The surface this nanobody covered was a stretch of β-strands and the loops beside them, on a flavodoxin-like domain-containing protein from Actinomycetes. The strands mixed hydrophobic side chains with polar and charged ones, while the loops offered tyrosine rings and a run of aspartates.

The target sequence: MTVHLTYGTATHTGSELAQLITERTGITFNSHDSYYRGKYEAADIPAGRVEIQPNTIPSDDGHDDLYTPNHPDIRTLLLISTSDPNRDLTTQLGSIDGLHPLTERAT

The starting nanobody: QVQLVESGGGLVQAGGSLRLSCAASGFTSSIKVMAWYRQAPGKEREWVAAISLRRGTPKYADSVKGRFTISRDNAKNTVYLQMNSLKPEDTAVYYCYVLSENIYWGQGTQVTVSA

A model of the two together, with the target as the first chain:
């Protein structure tokens, strides 16, 4: 019953995308860091979670992999997990130039 | 169908140990990273430990280094978190995290450490 949505952008940084989303939706992000995700933004929302992170996976040898190798031009990912998919949120995201839906999966 | 099955949480006294498990199944793409996060009431979800499946190199948040050990059974796509020397500050819901073609979260398992 959880939907996982992934969007990507080739043009926005994580901080720029976070600002654009905050402006459209009122979602307030907090900054975090973890080894294999790098610096990322995250927000809890009533029915789920929204995260913004780089498309790269750091490696020990300096040769980074991609989170989405089928989309090598994408620099920044927007990741949404929700038990209550919200058409308002997806409509608001559609107003952001350069942000494209990549995948949708249910679990 | 993608599934994450978490287990191993519970109530334990300070200084005790718990072992968490997360079994991942139904993935059609290669799993790249498995990790544990935790979230205490009223706090942000925070990273605890992660392991890269290609190289198997464990990484830890500073707050758990030396006390927690992440490991993986490659044949079963299962990650473990051995938690030793537990402190009341470790009390949280612990979430399994799996990166493949998408990011997937488990439902969480409660760990409660009493003084």
């Amino acid at each position: 019953m959880t939907v996982h949505l992934t969007y990507g952008t080739a043009t926005h940084t994580g901080s720029e995308l976070a600002q654009l989303i905050t402006e459209r939706t009122g979602i307030t992000f907090n900054s975090h860091d973890s080894y294999y995700r790098g610096k990322y933004e995250a927000a809890d929302i009533p029915a789920g979670r929204v995260e913004i992170q780089p498309n790269t996976i750091p490696s020990d040898d300096g040769h980074d992999d991609l989170y989405t190798p089928n989309h090598p031009d994408i620099r920044t990912l927007l990741l949404i997990s929700t038990s209550d998919p919200n058409r308002d949120l997806t409509t608001q995201l559609g107003s952001i130039d350069g942000l494209h839906p990549l995948t949708e999966r249910a679990t | 169908q993608v599934q994450l099955v978490e287990s191993g949480g519970g109530l334990v006294q300070a200084g005790g140990s718990l072992r968490l498990s997360c079994a991942a199944s139904g993935f059609t793409s290669s799993i790249k990273v498995m990790a544990w996060y935790r979230q205490a009431p009223g706090k942000e979800r925070e990273w605890v430990a992660a392991i890269s499946l290609r190289r198997g190199t464990p990484k830890y948040a500073d707050s758990v280094k030396g006390r927690f050990t992440i490991s993986r059974d490659n044949a079963k796509n299962t990650v473990y978190l051995q938690m030793n020397s537990l402190k009341p500050e470790d009390t949280a819901v612990y979430y399994c995290y799996v990166l493949s073609e998408n990011i997937y979260w488990g439902q969480g398992t409660q760990v409660t450490v009493s003084a």

Residues are numbered sequentially along each chain, with no antibody numbering scheme. All structures and binding effects here were computed, and only experiments could confirm them.

At the start, the binder's CDR3 lay against the target's strands, CDR1 and CDR2 met the loops, and several framework residues joined in. Each variant was built on the best design so far, the baseline, and compared with it.

With Asn102Phe/Ile103Met adopted in CDR3, the target was predicted to be held far more tightly. The binder's Asn102 had hydrogen-bonded to the target's Thr6 and Thr103, whereas phenylalanine lay against both, along with His4, Glu104 and Arg105. The binder's Ile103 had touched only the target's Leu79. Methionine reached Arg49, Val50, Glu51, Ile80 and Ser81 as well, and its backbone hydrogen-bonded to His4. Broader coverage of the strands probably helped, though this variant could not apportion the credit. Both substitutions entered the baseline.

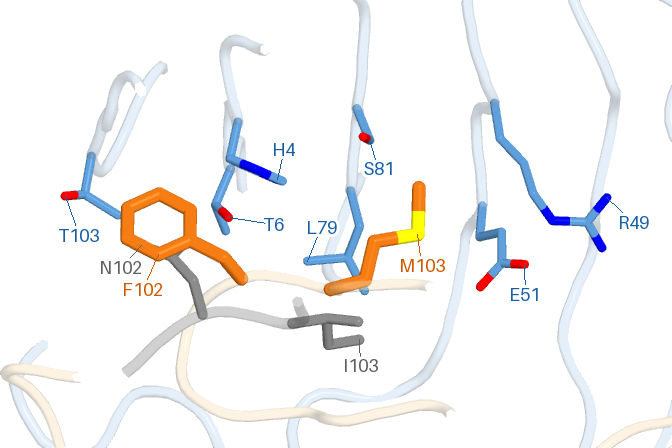
Asn102Phe/Ile103Met, with old side chains in gray, new ones in orange and target residues, including His4, Thr6, Leu79 and Thr103, in blue. Dashes in these pictures mark polar contacts in a single prediction; only those that persist from model to model count as bonds in the text.

Against the baseline, the Thr57Leu variant in CDR2 lost on predicted affinity. The residue kept its backbone hydrogen bond to the target's Tyr36 and added another to Asp60, so the contacts did not explain the loss. Threonine stayed.

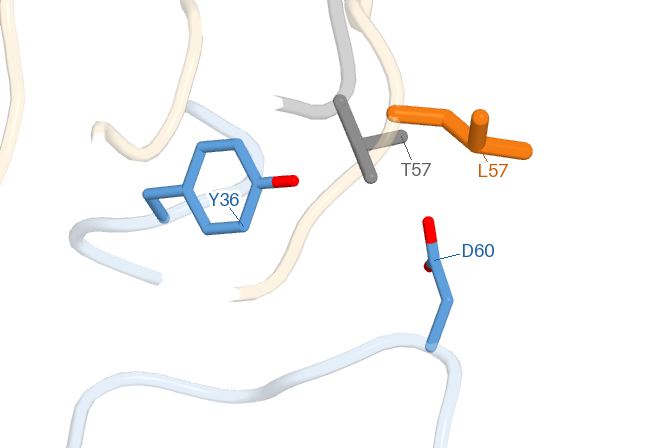
Thr57Leu beside the target's Tyr36 and Asp60.

For the Met103Pro variant, the modelled interface bound far worse. Proline only grazed the target's Leu79, giving up methionine's broad contact and the backbone bond to His4. The binder's Lys32 and Val33 also left the target's Tyr67. A short ring tied to the backbone presumably could not fill the space that a long, flexible side chain had occupied, and methionine was kept.

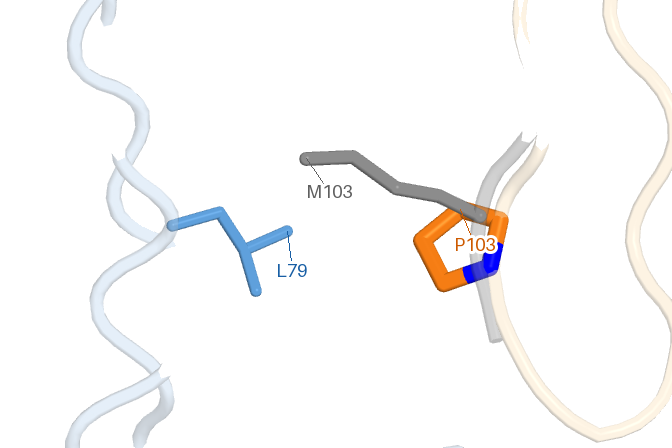
Met103Pro near the target's Leu79, with the old binder laid onto the new pose.

After Glu101Arg in CDR3, the binder showed a large loss in predicted affinity. Glutamate had rested on the target's Thr103 and made a backbone hydrogen bond to Thr6, but with arginine the complex could not be modelled reliably. Charge repulsion was one possible cause, since this glutamate had formed a salt bridge with the target's Arg105 in the starting design. The substitution was dropped.

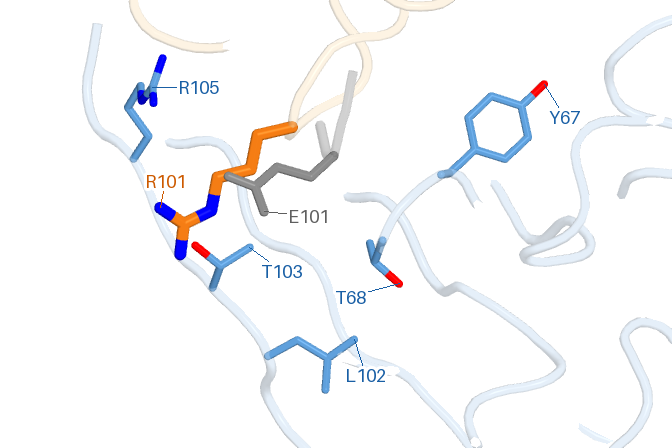
Glu101Arg laid onto the earlier design's pose, near the target's Tyr67, Thr103 and Arg105.

Adding Lys32Phe to CDR1 was expected to make binding much weaker. Lysine had lain against the target's Ile57 and Tyr67, and the variant yielded no trustworthy binding arrangement. A rigid, uncharged ring may have been a poor substitute for a flexible, positive side chain beside an aspartate-rich loop. Lysine remained.

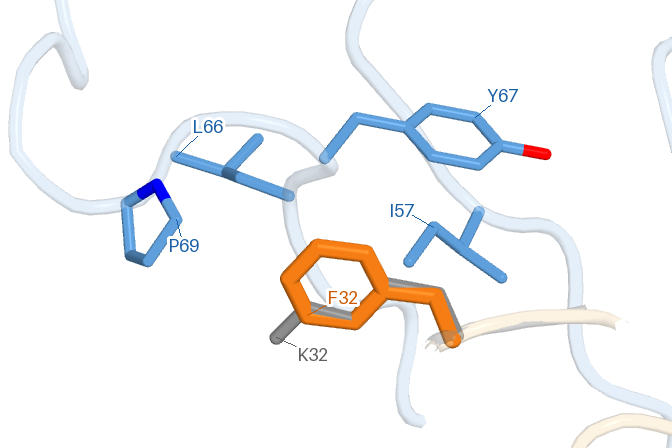
Lys32Phe with the target's Ile57, Leu66, Tyr67 and Pro69.

The Ser52Ile variant in CDR2 showed improved binding in the prediction. Serine had sat against the target's Tyr36, while isoleucine reached the target's Ile57, a natural hydrophobic partner. The binder's framework residues Tyr37 and Trp47 picked up contacts with Tyr36, although its Thr57 lost the backbone bond there. A better nonpolar fit against these loops was the likely benefit, and Ile52 joined the baseline.

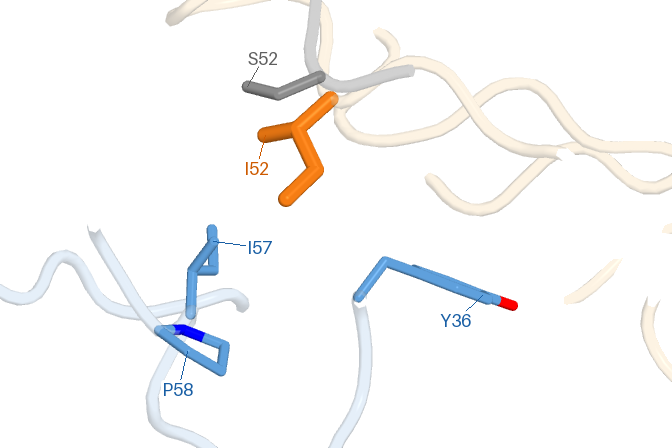
Ser52Ile among the target's Tyr36, Ile57 and Pro58.

With Leu99Gln in CDR3, the target was predicted to be held more tightly. Leucine had touched the target's Tyr67 and Leu79. Glutamine gave up Leu79, stayed on Tyr67 and hydrogen-bonded to the target's Gln53. This suggested a partly polar site, suited to a side chain that could lie along a ring and still offer an amide at its tip. Gln99 was carried forward.

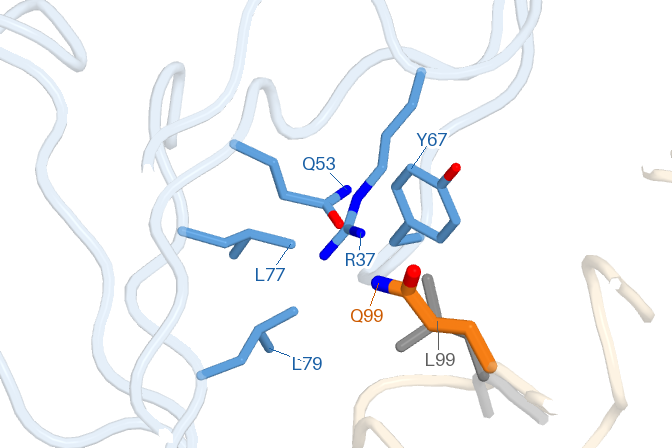
Leu99Gln with the target's Gln53, Tyr67 and Leu79.

Against this baseline, the Phe102Ser variant roughly tied on predicted affinity. The ring's contacts with the target's His4, Thr103, Glu104 and Arg105 gave way to hydrogen bonds with Thr6 and Thr103. Polar bonding to the threonines apparently made up for the lost surface. With no clear gain, phenylalanine stayed.

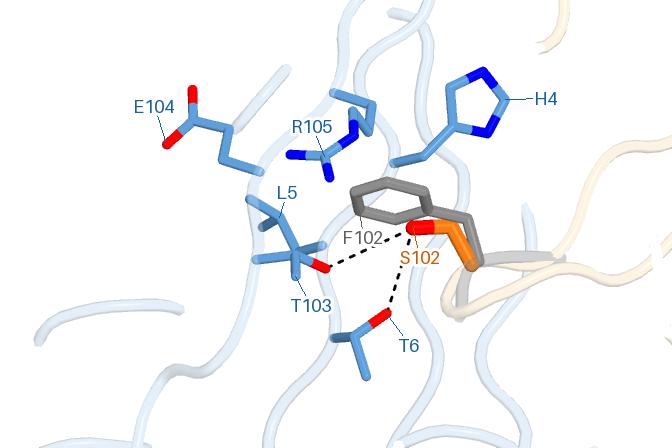
Phe102Ser beside the target's His4, Thr6, Thr103 and Arg105.

For the Phe102Tyr variant, the modelled interface bound about as well as before. Tyrosine preserved the ring's contacts and added hydrogen bonds to the target's Thr103 and the backbone of Glu104. Such bonds can be worth little when they merely replace bonds to water, which may have been the case here. The baseline was unchanged.

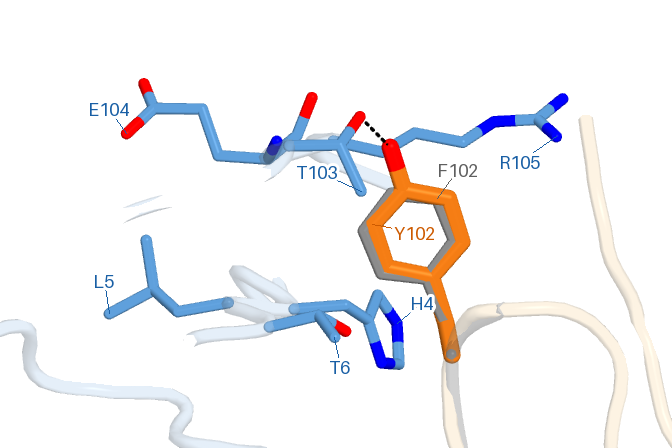
Phe102Tyr beside the target's His4, Thr103, Glu104 and Arg105.

After Ala50Ser in CDR2, the binder was near parity with the baseline in computed affinity. Both small side chains rested on the target's Tyr36, and the added hydroxyl found no hydrogen-bonding partner on the target. Alanine was retained.

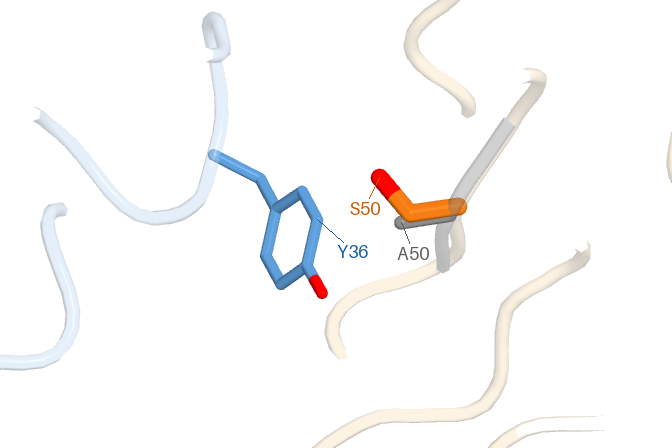
Ala50Ser next to the target's Tyr36.

Adding Met103Pro to the baseline that now carried Ile52 and Gln99 was expected to make binding far weaker. This time proline kept the backbone bond to the target's His4 and sat against Leu79, yet it still missed Arg49, Val50, Glu51, Ile80 and Ser81. Because the penalty appeared with or without that bond, the missing side-chain contact was the likelier cause. Methionine stayed.

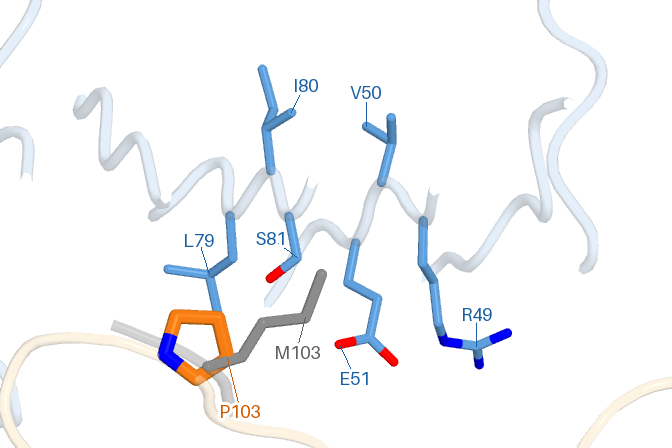
Met103Pro with the target's Arg49, Val50, Glu51, Leu79, Ile80 and Ser81.

The Phe102Asn variant showed essentially unchanged binding in the prediction. The original asparagine recovered its hydrogen bonds to the target's Thr6 and Thr103 and touched His4. Since undoing this half of the first variant cost so little, Ile103Met had probably supplied most of that gain. The binder's Gln99 also lost its bond to the target's Gln53 here, a caution against crediting too much to one hydrogen bond. Phenylalanine was left in place.

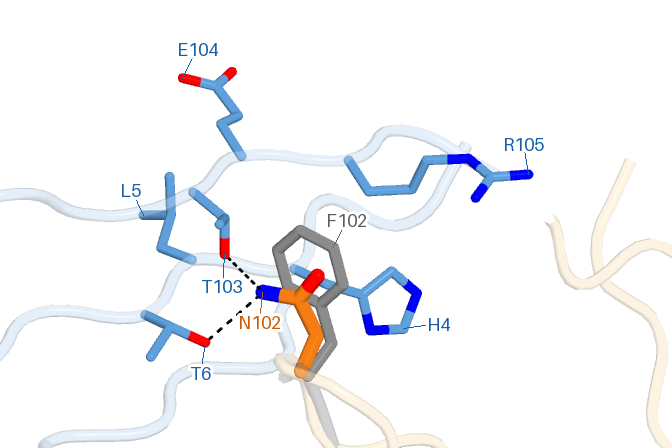
Phe102Asn beside the target's His4, Thr6 and Thr103.

With Val33Leu in CDR1, the target was predicted to be held about equally tightly. Valine had touched the target's Tyr36 and Tyr67, and leucine kept only Tyr36. The binder's Tyr37, Trp47 and Ala50 lost contacts with that ring, while its Thr57 regained a backbone bond to it. The larger side chain seemed to reshuffle the interface without improving it, so valine stayed.

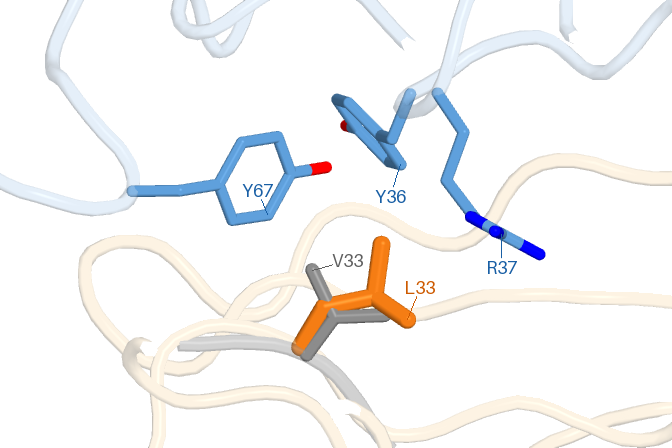
Val33Leu with the target's Tyr36, Arg37 and Tyr67.

Against the baseline, the Thr28Pro variant in CDR1 came out about level on predicted affinity. A hydrogen bond to the target's Arg105 became a simple contact with the same residue, suggesting that the bond contributed little. Threonine was kept.

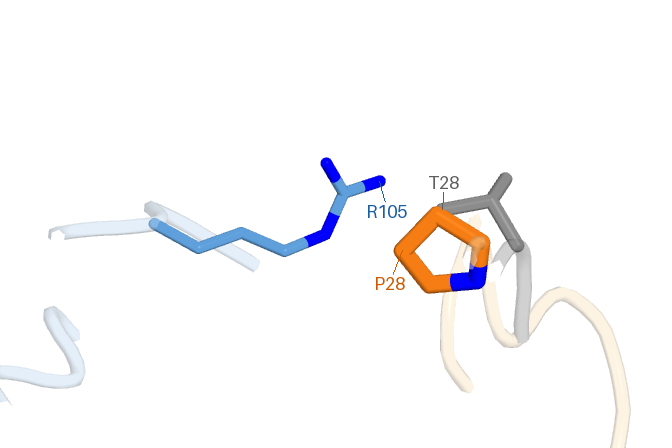
Thr28Pro next to the target's Arg105.

For the Lys32Val/Gln99Leu variant, the modelled interface bound worse. Valine still touched the target's Tyr67, but lost lysine's contact with Ile57 and the salt bridge it made with Asp65 in this baseline. Leucine traded the hydrogen bond to the target's Gln53 for contact with Leu79. Reversing the earlier Leu99Gln gain could have accounted for the loss, so valine's own effect remained unknown. Neither substitution was kept.

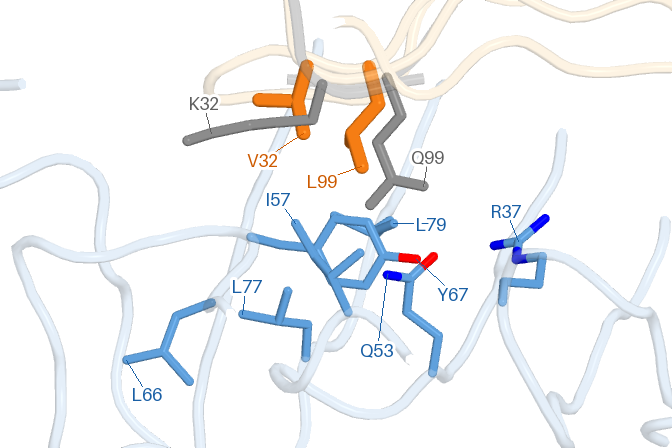
Lys32Val/Gln99Leu with the target's Gln53, Ile57, Tyr67 and Leu79.

After Ile52Leu, the binder's computed affinity was about equal to the baseline's. Both isomers lay against the target's Tyr36 and Ile57, so hydrophobic bulk seemed to matter more than where the side chain branched. Isoleucine stayed.

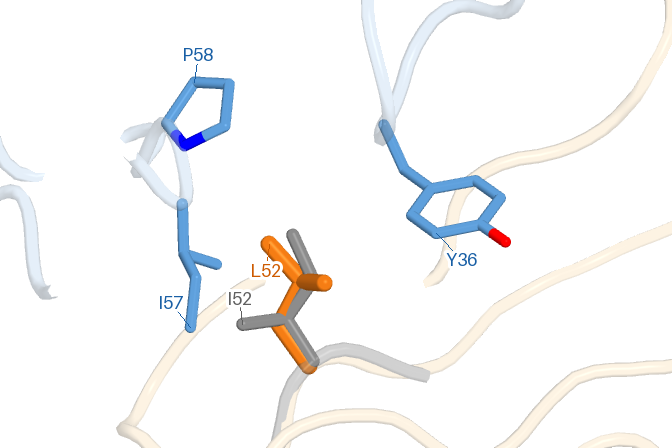
Ile52Leu among the target's Tyr36, Ile57 and Pro58.

Adding Ser29Gln to CDR1 was expected to make little difference to binding. Serine had only brushed the target's Arg105, and the longer glutamine settled against it. As at the binder's position 28, the kind of contact made with this arginine appeared unimportant, and serine remained.

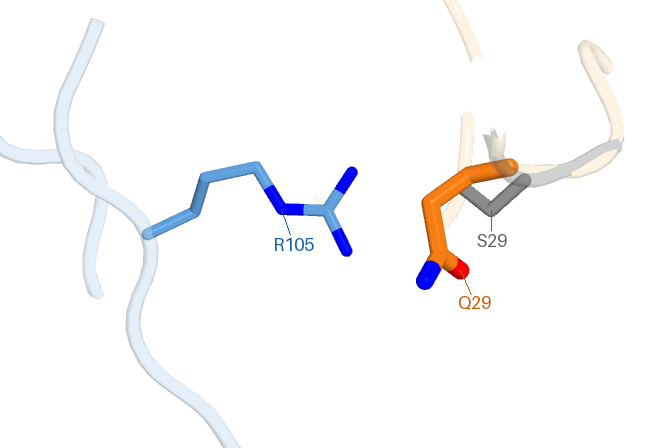
Ser29Gln next to the target's Arg105.

The Lys32Arg/Ser100Asn variant showed about the same predicted binding as the baseline. Arginine kept lysine's contacts with the target's Ile57 and Tyr67, though not the salt bridge to Asp65. In CDR3, asparagine skimmed the target's Tyr67 just as serine had. The result fitted a preference for a long, positive side chain at position 32 without that particular salt bridge being essential, although the two substitutions were not separated. Neither was adopted.

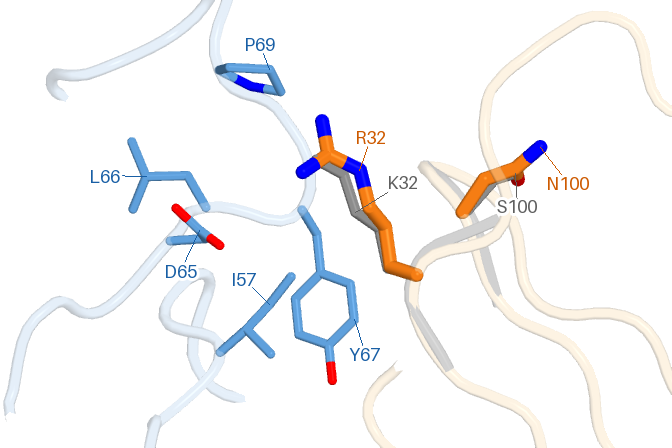
Lys32Arg/Ser100Asn with the target's Ile57, Asp65 and Tyr67.

With Phe102His/Met103Pro, the target was predicted to be held far more weakly. Histidine lay against the target's His4, Leu5, Thr103 and Glu104 and hydrogen-bonded to Thr6 and Thr103. Proline retained only the Leu79 contact and the backbone bond to His4. Since Met103Pro alone had caused a large loss on this baseline, it was the probable cause here too, and histidine did not rescue it. The pair was discarded.

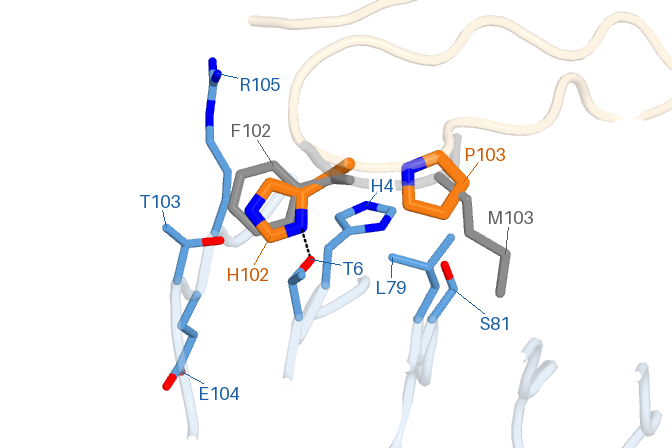
Phe102His/Met103Pro with the target's His4, Thr6, Leu79 and Thr103.

The best design overall carried Ser52Ile/Leu99Gln/Asn102Phe/Ile103Met. It was predicted to bind far better than the starting nanobody, and its interface was modelled with confidence.

Its sequence: QVQLVESGGGLVQAGGSLRLSCAASGFTSSIKVMAWYRQAPGKEREWVAAIILRRGTPKYADSVKGRFTISRDNAKNTVYLQMNSLKPEDTAVYYCYVQSEFMYWGQGTQVTVSA

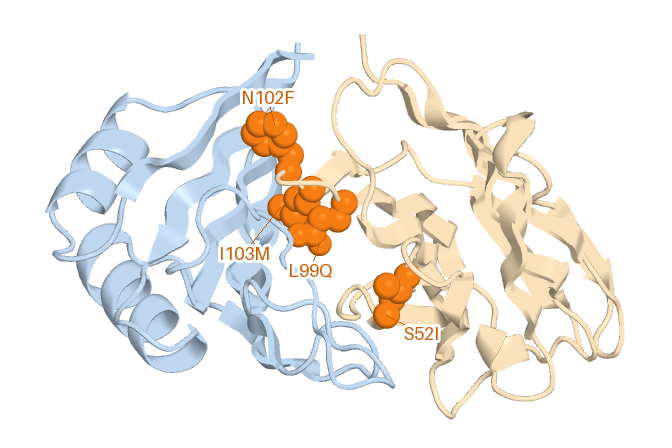
The final complex, with the target in pale blue, the binder in pale orange and the side chains that differ from the start as orange spheres.

Above all, the predictions favored a long, flexible, hydrophobic side chain at binder position 103, where methionine spread across the target's strands from Arg49 to Glu51 and from Leu79 to Ser81. They also favored isoleucine or leucine at 52, against the target's Tyr36 and Ile57, and glutamine over leucine at 99, between the target's Gln53 and Tyr67. Glutamate was worth keeping at binder position 101, as was a long, positive residue at 32. Around these, the binder's Val33, Trp47, Ala50 and Lys59 surrounded the target's Tyr36, while its Arg55 and Lys59 paired with loop aspartates, though the framework residues and those two ion pairs went untested.

Binder position 102 accepted either an aromatic ring or a small hydrogen-bonding side chain, and the substitutions tried at 28, 29, 33 and 50 changed little. The predictions argued strongly against proline at 103, arginine at 101 and phenylalanine at 32, and also against leucine at 57. Overall, they favored filling the site around the target's Leu79 and matching the mixed chemistry of its loops, while extra contacts near its Arg105 brought no clear reward.